# A nanobody interface with tRNA pseudouridine synthase A

The target was tRNA pseudouridine synthase A from a Saprospiraceae bacterium, an enzyme that converts uridine in tRNA to pseudouridine. The site consisted mainly of β-strands, with adjoining helix and loop residues. All structures and binding outcomes described here were computed, and none was measured.

Target sequence: MRFLVYCSFVGTNYIGWQNQPNGTSVQASLEAALSIFFNINTSIVGCGRTDSGVHGRNYAFHFDTKDLFDPEFFVFKVNKLLPRDIVIHTVVSVDETFHARFSATSRRYIYRIHTNKDPFISQFSWHFDRIKPDSIGIMNETAQFLIGLSDFASFAKTGSDNKTTLCNLIQCEWHSFDTRIELHIEANRFLRGMVRLIVGGCVNIAVGKLEMELMKKLSLEGQMLPYAFSVPAHGLTFEGVRY

Starting nanobody: QVQLQESGGGLVQAGGSLTLSCAVSGLTSRNDAVGWFRQAPGKEREFVAAIFWFYEIIYYTDSVKGRFTISRDNAKNTVFLQMNSLKPEDTAVYYCAAGKIYDLSGMRPEGSYDYWGQGTQVTVSS

Structure prediction before any mutation:
């Protein structure tokens, strides 16, 4: 029997979602708790990878078990076993052909920036004070160009093992709230590191390091952009998956 | 107390569009789902579409896939059914319903839904 679980996590102390040989992953922490609950080694499959330090809200994974269990008791007991920075929200029985990764039709992220130093938001937002209020317009012009793009090779992390760099970008929009700035972005899939590179590109245009017309030309050609950089992971939160 | 109220029904020409709204209050469980059902005259009530209140797990009946879109706005406490490319066979009373879903196959049967709205009439003329 297969089950879909929604969870949330603060990524600060983790080396990402995915199990890796050189640190503690969110996946490993969840697998440990489930294995205790079922008293058997229990593996899980996530809806996507997240980089080290990236946060997750309403993230989804599936697992298989032969055991019968009460869903509400499962949520209660597994949460008592999890670290303080990981919570599961619900469990739902699904068909055995359902797949947390491949059944998903879209994923959504928010990248958060704040321009005034603020210790109460700095864990979940990048402090960057070189963005002016009038920069939101040009950042959204950049976002509108990206929505029209099909091939995101310019925003693929170097050395990534991609079968394709084609993505369907459904939403890409910058919002400003006084001293806080957010990118809301949704696609059918993302390349590894893609969102953080997109934010870096938008920031480079906003501060005048990268000209818009050069960005458009190189993006259409699939070429790496000048001054490309990945913005800090802690400003990025996975915000949902659609099935 | 869970409360549901539909709005947005009416008369529309074939090929036209209509948006139904369901005002929802009292949903507190992470397993809560909201569904749309419809009943044509002389027929059994049938499943149209459903969505979880807190997550985007979405089901459509086959006859509406690609034409109808279910969505939610938790800030407005509302579930929407955007109906495009309407056909005369879409004529029915449309009901909004809510229930707790612990198995995704349970999103389709009306027996999974404990709370129901009054219904709103949709009429598609040819």
């Amino acid at each position: 029997m297969r089950f879909l679980v929604y969870c949330s996590f603060v990524g600060t102390n983790y080396i990402g979602w995915q199990n890796q040989p050189n640190g503690t992953s969110v996946q490993a922490s969840l697998e440990a708790a489930l294995s205790i609950f079922f008293n058997i080694n229990t593996s899980i499959v996530g809806c996507g990878r997240t980089d080290s330090g990236v946060h997750g809200r309403n993230y989804a994974f599936h697992f298989d078990t032969k055991d019968l269990f009460d869903p509400e008791f499962f949520v209660f007991k597994v949460n008592k076993l999890l670290p303080r920075d990981i919570v599961i929200h619900t469990v739902v029985s699904v068909d055995e052909t359902f797949h947390a990764r491949f059944s998903a039709t879209s994923r959504r992220y928010i990248y958060r920036i704040h321009t005034n130093k603020d210790p109460f938001i700095s864990q979940f937002s990048w402090h960057f004070d070189r963005i002016k209020p009038d920069s939101i317009g040009i950042m959204n012009e950049t976002a509108q160009f990206l929505i029209g793009l099909s091939d995101f090779a310019s925003f693929a992390k170097t050395g990534s093992d991609n079968k394709t760099t084609l993505c369907n970008l459904i939403q890409c929009e910058w919002h400003s709230f006084d001293t806080r700035i957010e990118l809301h972005i949704e696609a059918n899939r993302f390349l590894r590191g893609m969102v953080r590179l997109i934010v870096g590109g938008c920031v480079n245009i906003a501060v005048g390091k990268l000209e818009m017309e050069l960005m458009k030309k190189l993006s259409l050609e699939g070429q790496m952009l000048p001054y490309a950089f990945s913005v800090p992971a802690h400003g990025l939160t996975f915000e949902g998956v659609r099935y | 107390q869970v409360q549901l109220q539909e709005s947005g029904g009416g008369l529309v020409q074939a090929g036209g569009s209509l948006t139904l709204s369901c005002a929802v209050s009292g949903l507190t469980s992470r397993n809560d789902a909201v569904g749309w059902f419809r009943q044509a005259p002389g027929k059994e009530r049938e499943f149209v579409a459903a969505i979880f209140w807190f997550y985007e797990i979405i089901y459509y009946t086959d006859s509406v896939k690609g034409r109808f879109t279910i969505s939610r706005d938790n800030a407005k406490n509302t579930v929407f059914l955007q109906m495009n490319s309407l056909k005369p066979e879409d004529t029915a009373v449309y009901y909004c319903a809510a229930g707790k879903i612990y198995d995704l196959s349970g999103m389709r049967p009306e027996g999974s839904y404990d709370y129901w709205g009054q219904g709103t009439q949709v009429t598609v003329s040819s």

Numbering is sequential along each chain, without an antibody scheme, and residues belong to the nanobody unless assigned to the target. Each candidate was made from and compared with the reference, the best design up to that point.

## CDR1 and the CDR2 backbone pairing

The first candidate, R30->G, N31->K and I58->L, was predicted to be strongly deleterious. In the starting design, R30 lay against target H89 and T90, N31 hydrogen-bonded to that threonine, and I58 contacted target R242 and Y243. The candidate could not be placed reliably, so its own contacts were unknown.

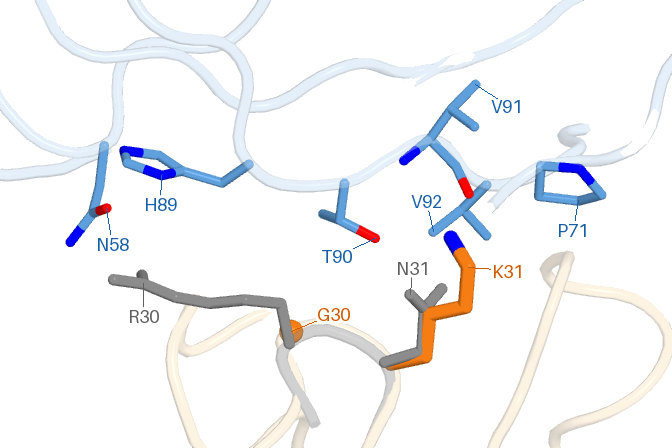
N31->K and R30->G overlaid on the reference pose near target H89 and T90, with old side chains gray, new ones orange and target residues blue. The close-ups each come from a single predicted structure, whose polar contacts are dashed; the description keeps to bonds found in a majority of the models.

Together, E56->W, I58->T and G106->Q were predicted to be beneficial, giving a new reference. W56 gave up the glutamate's salt bridge to target R242 but still packed against it, as aromatic rings often do with arginine. T58 lost contact with that arginine and added a hydrogen bond to the target Y243 backbone. Both positions kept their main-chain bonds to this tyrosine, while residue 106 stayed outside the interface. No mutation could be credited individually.

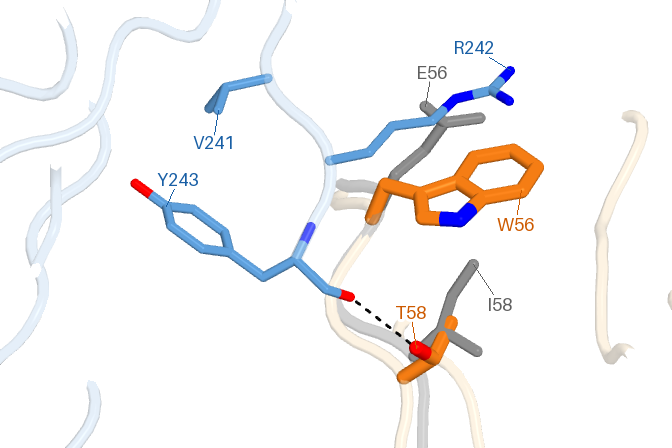
E56->W and I58->T beside target V241, R242 and Y243.

## CDR3 and the strand around target S93

D103->S, S105->E and P109->Q were predicted to be neutral as a set and were not kept. S103 still touched target S93 but lacked the aspartate's hydrogen bond, and L104 lost its packing against target V92 and F98. Positions 105 and 109 made no persistent contact before or after.

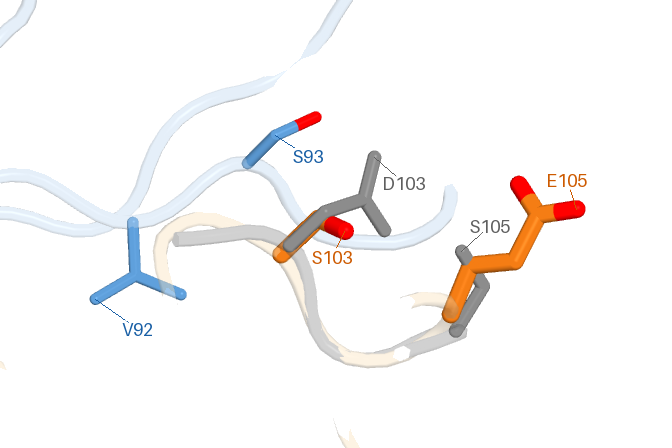
D103->S and S105->E near target V92 and S93.

A strongly deleterious effect was predicted for R30->K, N31->S, W56->P and D103->Q, and no dependable pose emerged. The replaced residues had engaged target H89, T90, R242 and S93, respectively. Proline restricts the backbone and lacks an amide hydrogen, so it may also have disturbed the pairing with target Y243.

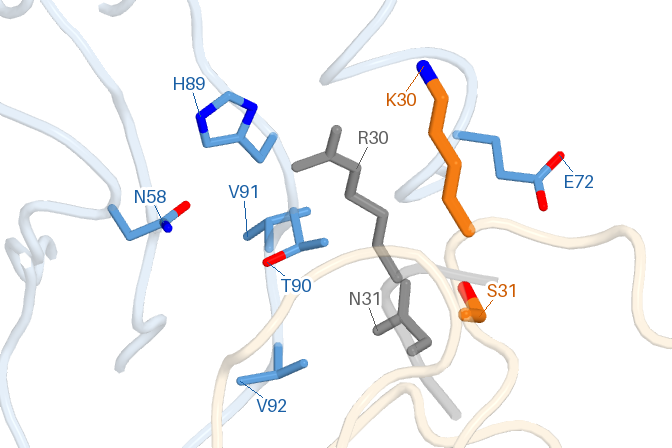
R30->K and N31->S near target N58, H89 and T90.

The candidate carrying Y55->F, W56->E and I101->Y was also predicted to be highly deleterious, with its placement uncertain. Y55 had rested on target Y6 and T90, whereas I101 only grazed target V92. Because the starting design had accommodated E56, the missing hydroxyl at 55 or the added bulk at 101 seemed likelier causes.

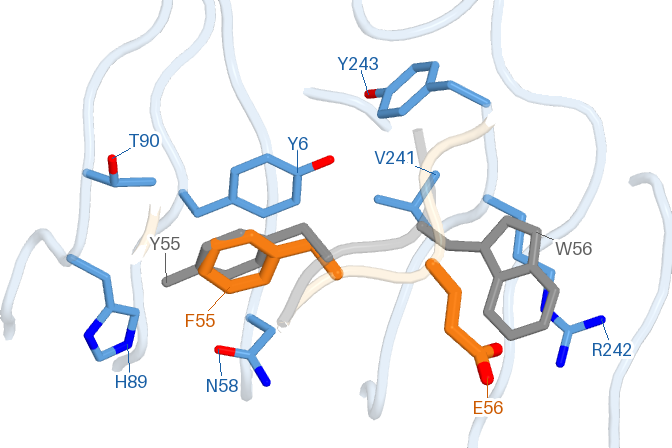
Y55->F and W56->E overlaid on the reference pose near target Y6, T90 and R242.

For W56->S, I101->F and L104->G, the prediction was strongly deleterious, without a credible bound arrangement. Glycine removed the side chain that had filled the hydrophobic patch of target V92, V94 and F98, and serine removed the ring beside target R242. Either loss, or the larger residue at 101, could have contributed.

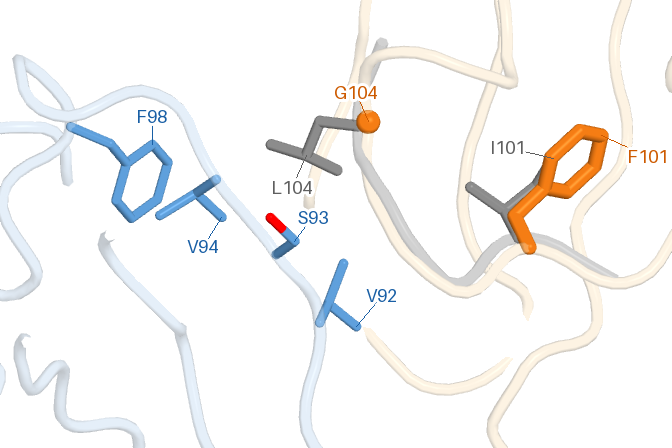
L104->G and I101->F overlaid on the reference pose near target V92, V94 and F98.

D32->Y, D103->S, S105->E and G111->S were predicted to be beneficial and were carried forward. S103 again touched target S93 without the earlier hydrogen bond, and the other mutated positions had no steady contacts. Y55 replaced N31 as the hydrogen-bond partner of target T90. The mutations at 103 and 105 had been neutral alongside P109->Q, suggesting that the accompanying changes mattered, although the contacts did not show how.

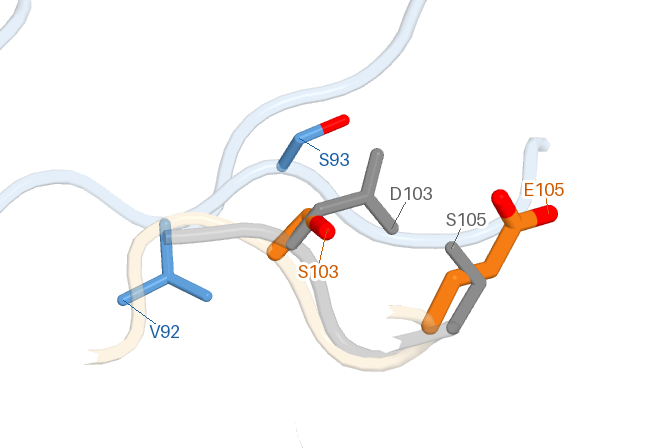
D103->S and S105->E beside target V92 and S93.

## The central sheet and neighbouring helix

Combining F52->L, F54->I and P109->Q was predicted to be neutral, leaving the reference unchanged. L52 lost the phenylalanine's contact with target V92, residue 54 still only brushed target N58, and residue 109 remained unengaged. A new salt bridge between K100 and target E72 may have offset the lost packing.

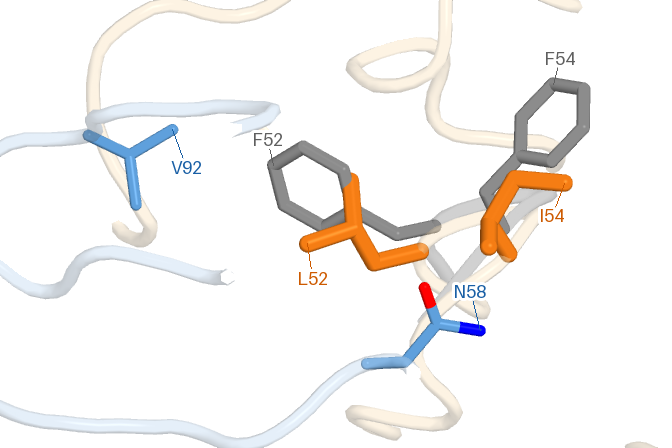
F52->L and F54->I near target N58 and V92.

R30->L, Y55->N, I101->Y and S103->G were predicted to be severely deleterious and yielded no trustworthy complex. In the reference, R30 hydrogen-bonded to target N58, and Y55 covered target Y6, N58 and T90. A leucine side chain cannot form that bond, and asparagine offers less surface than tyrosine, but neither effect was isolated.

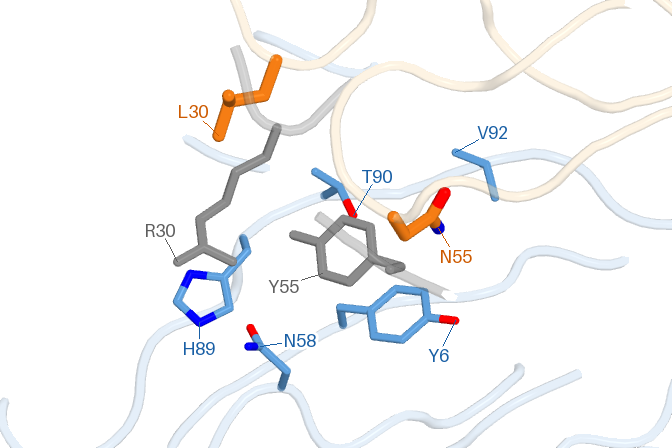
Y55->N and R30->L near target Y6, N58, H89 and T90.

The prediction for R30->S, F52->I and T58->Y was likewise strongly deleterious, with the binding mode unresolved. Serine was probably too short to reach target N58 and H89 as arginine had. However, the mutations also altered the side chain on target V92 and placed a large ring where T58 had only skimmed target Y243.

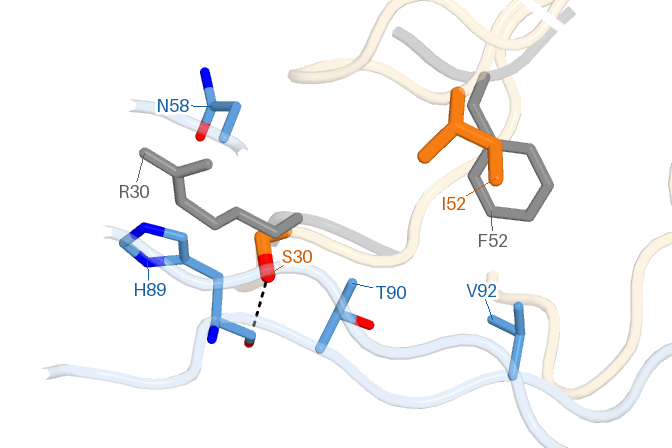
R30->S and F52->I near target N58, H89 and V92.

Introducing R30->Y, Y55->V, Y102->S and L104->F was predicted to be highly deleterious. Y30 and F104 preserved their predecessors' contacts, and Y30 also reached target T90. In contrast, V55 retained target Y6 but lost target N58 and T90, and S102 lost the hydrogen bond to target E72. These differences pointed to the replacement of Y55 and Y102 as the likelier cause.

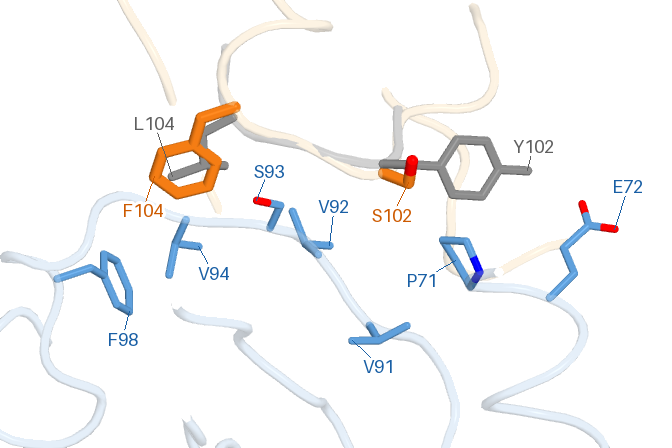
L104->F and Y102->S near target P71, E72, S93 and F98.

With R30->V, I57->Y and L104->Y, the predicted effect was strongly deleterious, and the nanobody had no well-defined position. Valine lacked the polar group that had bonded to target N58. The tyrosines may have been too large where I57 had met target Y6 and where L104 had occupied the hydrophobic patch.

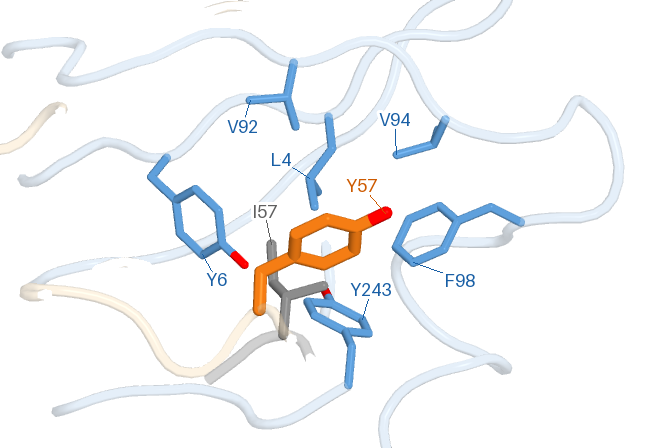
I57->Y near target L4, Y6 and Y243.

Y55->R, Y102->N and S103->N formed another set predicted to be severely deleterious. No reliable pose was available to explain this. Loss of aromatic packing was plausible, since Y55 had lain across the sheet and Y102 had rested on target P71 while hydrogen-bonding to target E72.

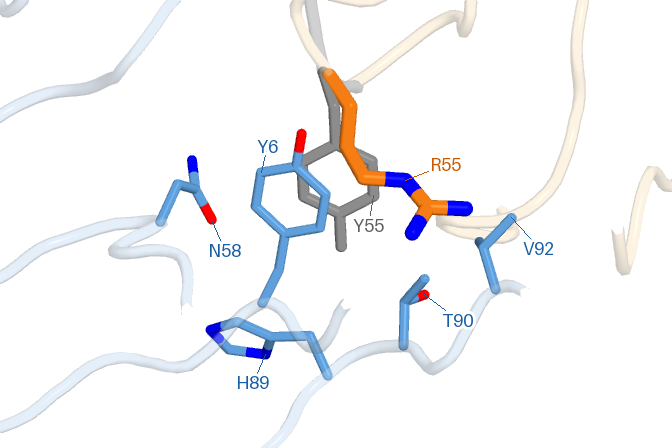
Y55->R overlaid on the reference pose near target Y6, N58 and T90.

A highly deleterious outcome was predicted for Y55->F, I101->E, Y102->M and S103->E, again with uncertain geometry. The mutations removed the hydroxyls that presumably bonded to target T90 and E72. The added negative charges might also have been repelled by that target glutamate.

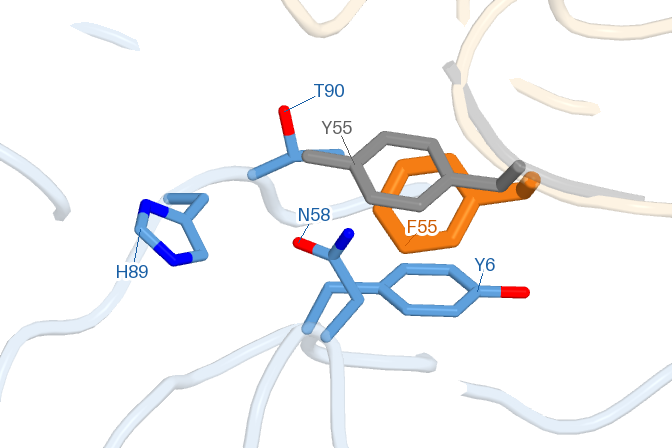
Y55->F overlaid on the reference pose near target Y6, N58, H89 and T90.

## The periphery and the hydrophobic patch

F54->I, E110->A and D114->N were predicted to be beneficial, and this candidate became the reference. Residue 54 stayed in marginal contact with target N58, and positions 110 and 114 had no stable partners before or after. The contacts did not explain the gain. As F54->I had appeared in a neutral set, removal of negative charge was one possibility.

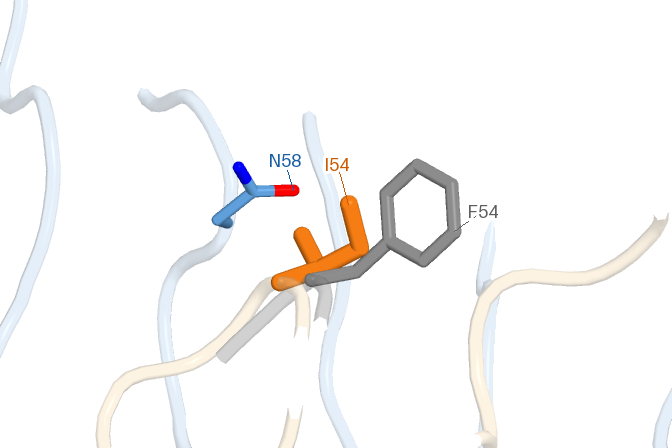
F54->I beside target N58.

The mutations I54->L, Y102->F and L104->I were predicted to be strongly deleterious. F102 touched target P71 and E72 but no longer hydrogen-bonded to the latter. I104 kept target V94 but lost target V92 and F98, suggesting that its β-branched shape fitted poorly. Both retained their backbone bonds to target S93, while L54 made no steady contact. Elsewhere, R30 and Y55 lost their hydrogen bonds, I57 shifted from target Y243 to target L4, and K100 gained a salt bridge to target E72.

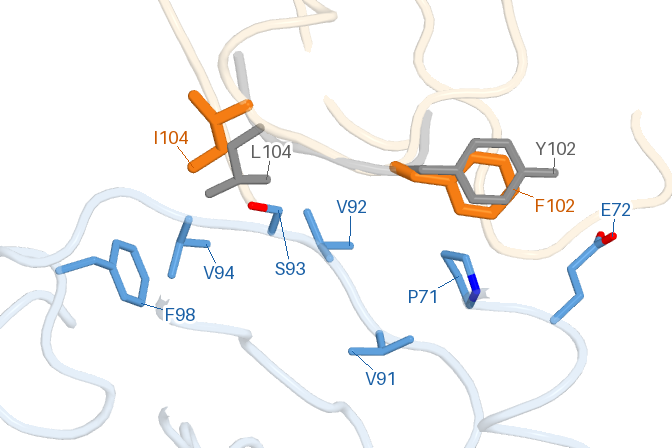
Y102->F and L104->I near target E72, V92, V94 and F98.

## The whole interface

The best design carried D32->Y, F54->I, E56->W, I58->T, D103->S, S105->E, G106->Q, E110->A, G111->S and D114->N. Together, these were predicted to be strongly beneficial relative to the start, and the interface was modelled with confidence.

Final nanobody: QVQLQESGGGLVQAGGSLTLSCAVSGLTSRNYAVGWFRQAPGKEREFVAAIFWIYWITYYTDSVKGRFTISRDNAKNTVFLQMNSLKPEDTAVYYCAAGKIYSLEQMRPASSYNYWGQGTQVTVSS

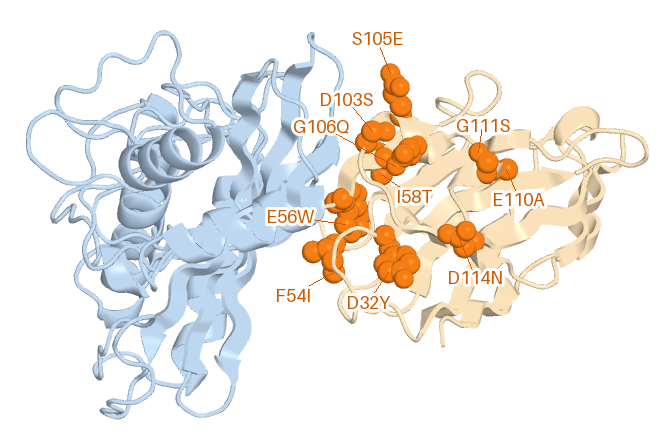
The final complex, with the target pale blue, the nanobody pale orange and side chains that differ from the start as orange spheres.

The predictions favored a binder that paired its backbone with target Y243 through residue 56 and with target S93 through residues 102 and 104. They favored tyrosines at 55 and 102, combining ring packing with hydrogen bonds to target T90 and E72, and leucine at 104 against target V92, V94 and F98. Supporting contacts came from a long polar R30 at target N58 and H89, an aromatic W56 at target R242, a small S103, and hydrophobic I57 and F52, although leucine at 52 was tolerated in one set.

The changes to avoid, inferred from grouped mutations, were removing the ring or hydroxyl at 55 or 102, reshaping L104, shortening R30, placing proline at 56, and adding bulky rings at 57, 58 or 101. Predicted gains came from sets that left R30, Y55, Y102 and L104 intact and varied the surrounding positions.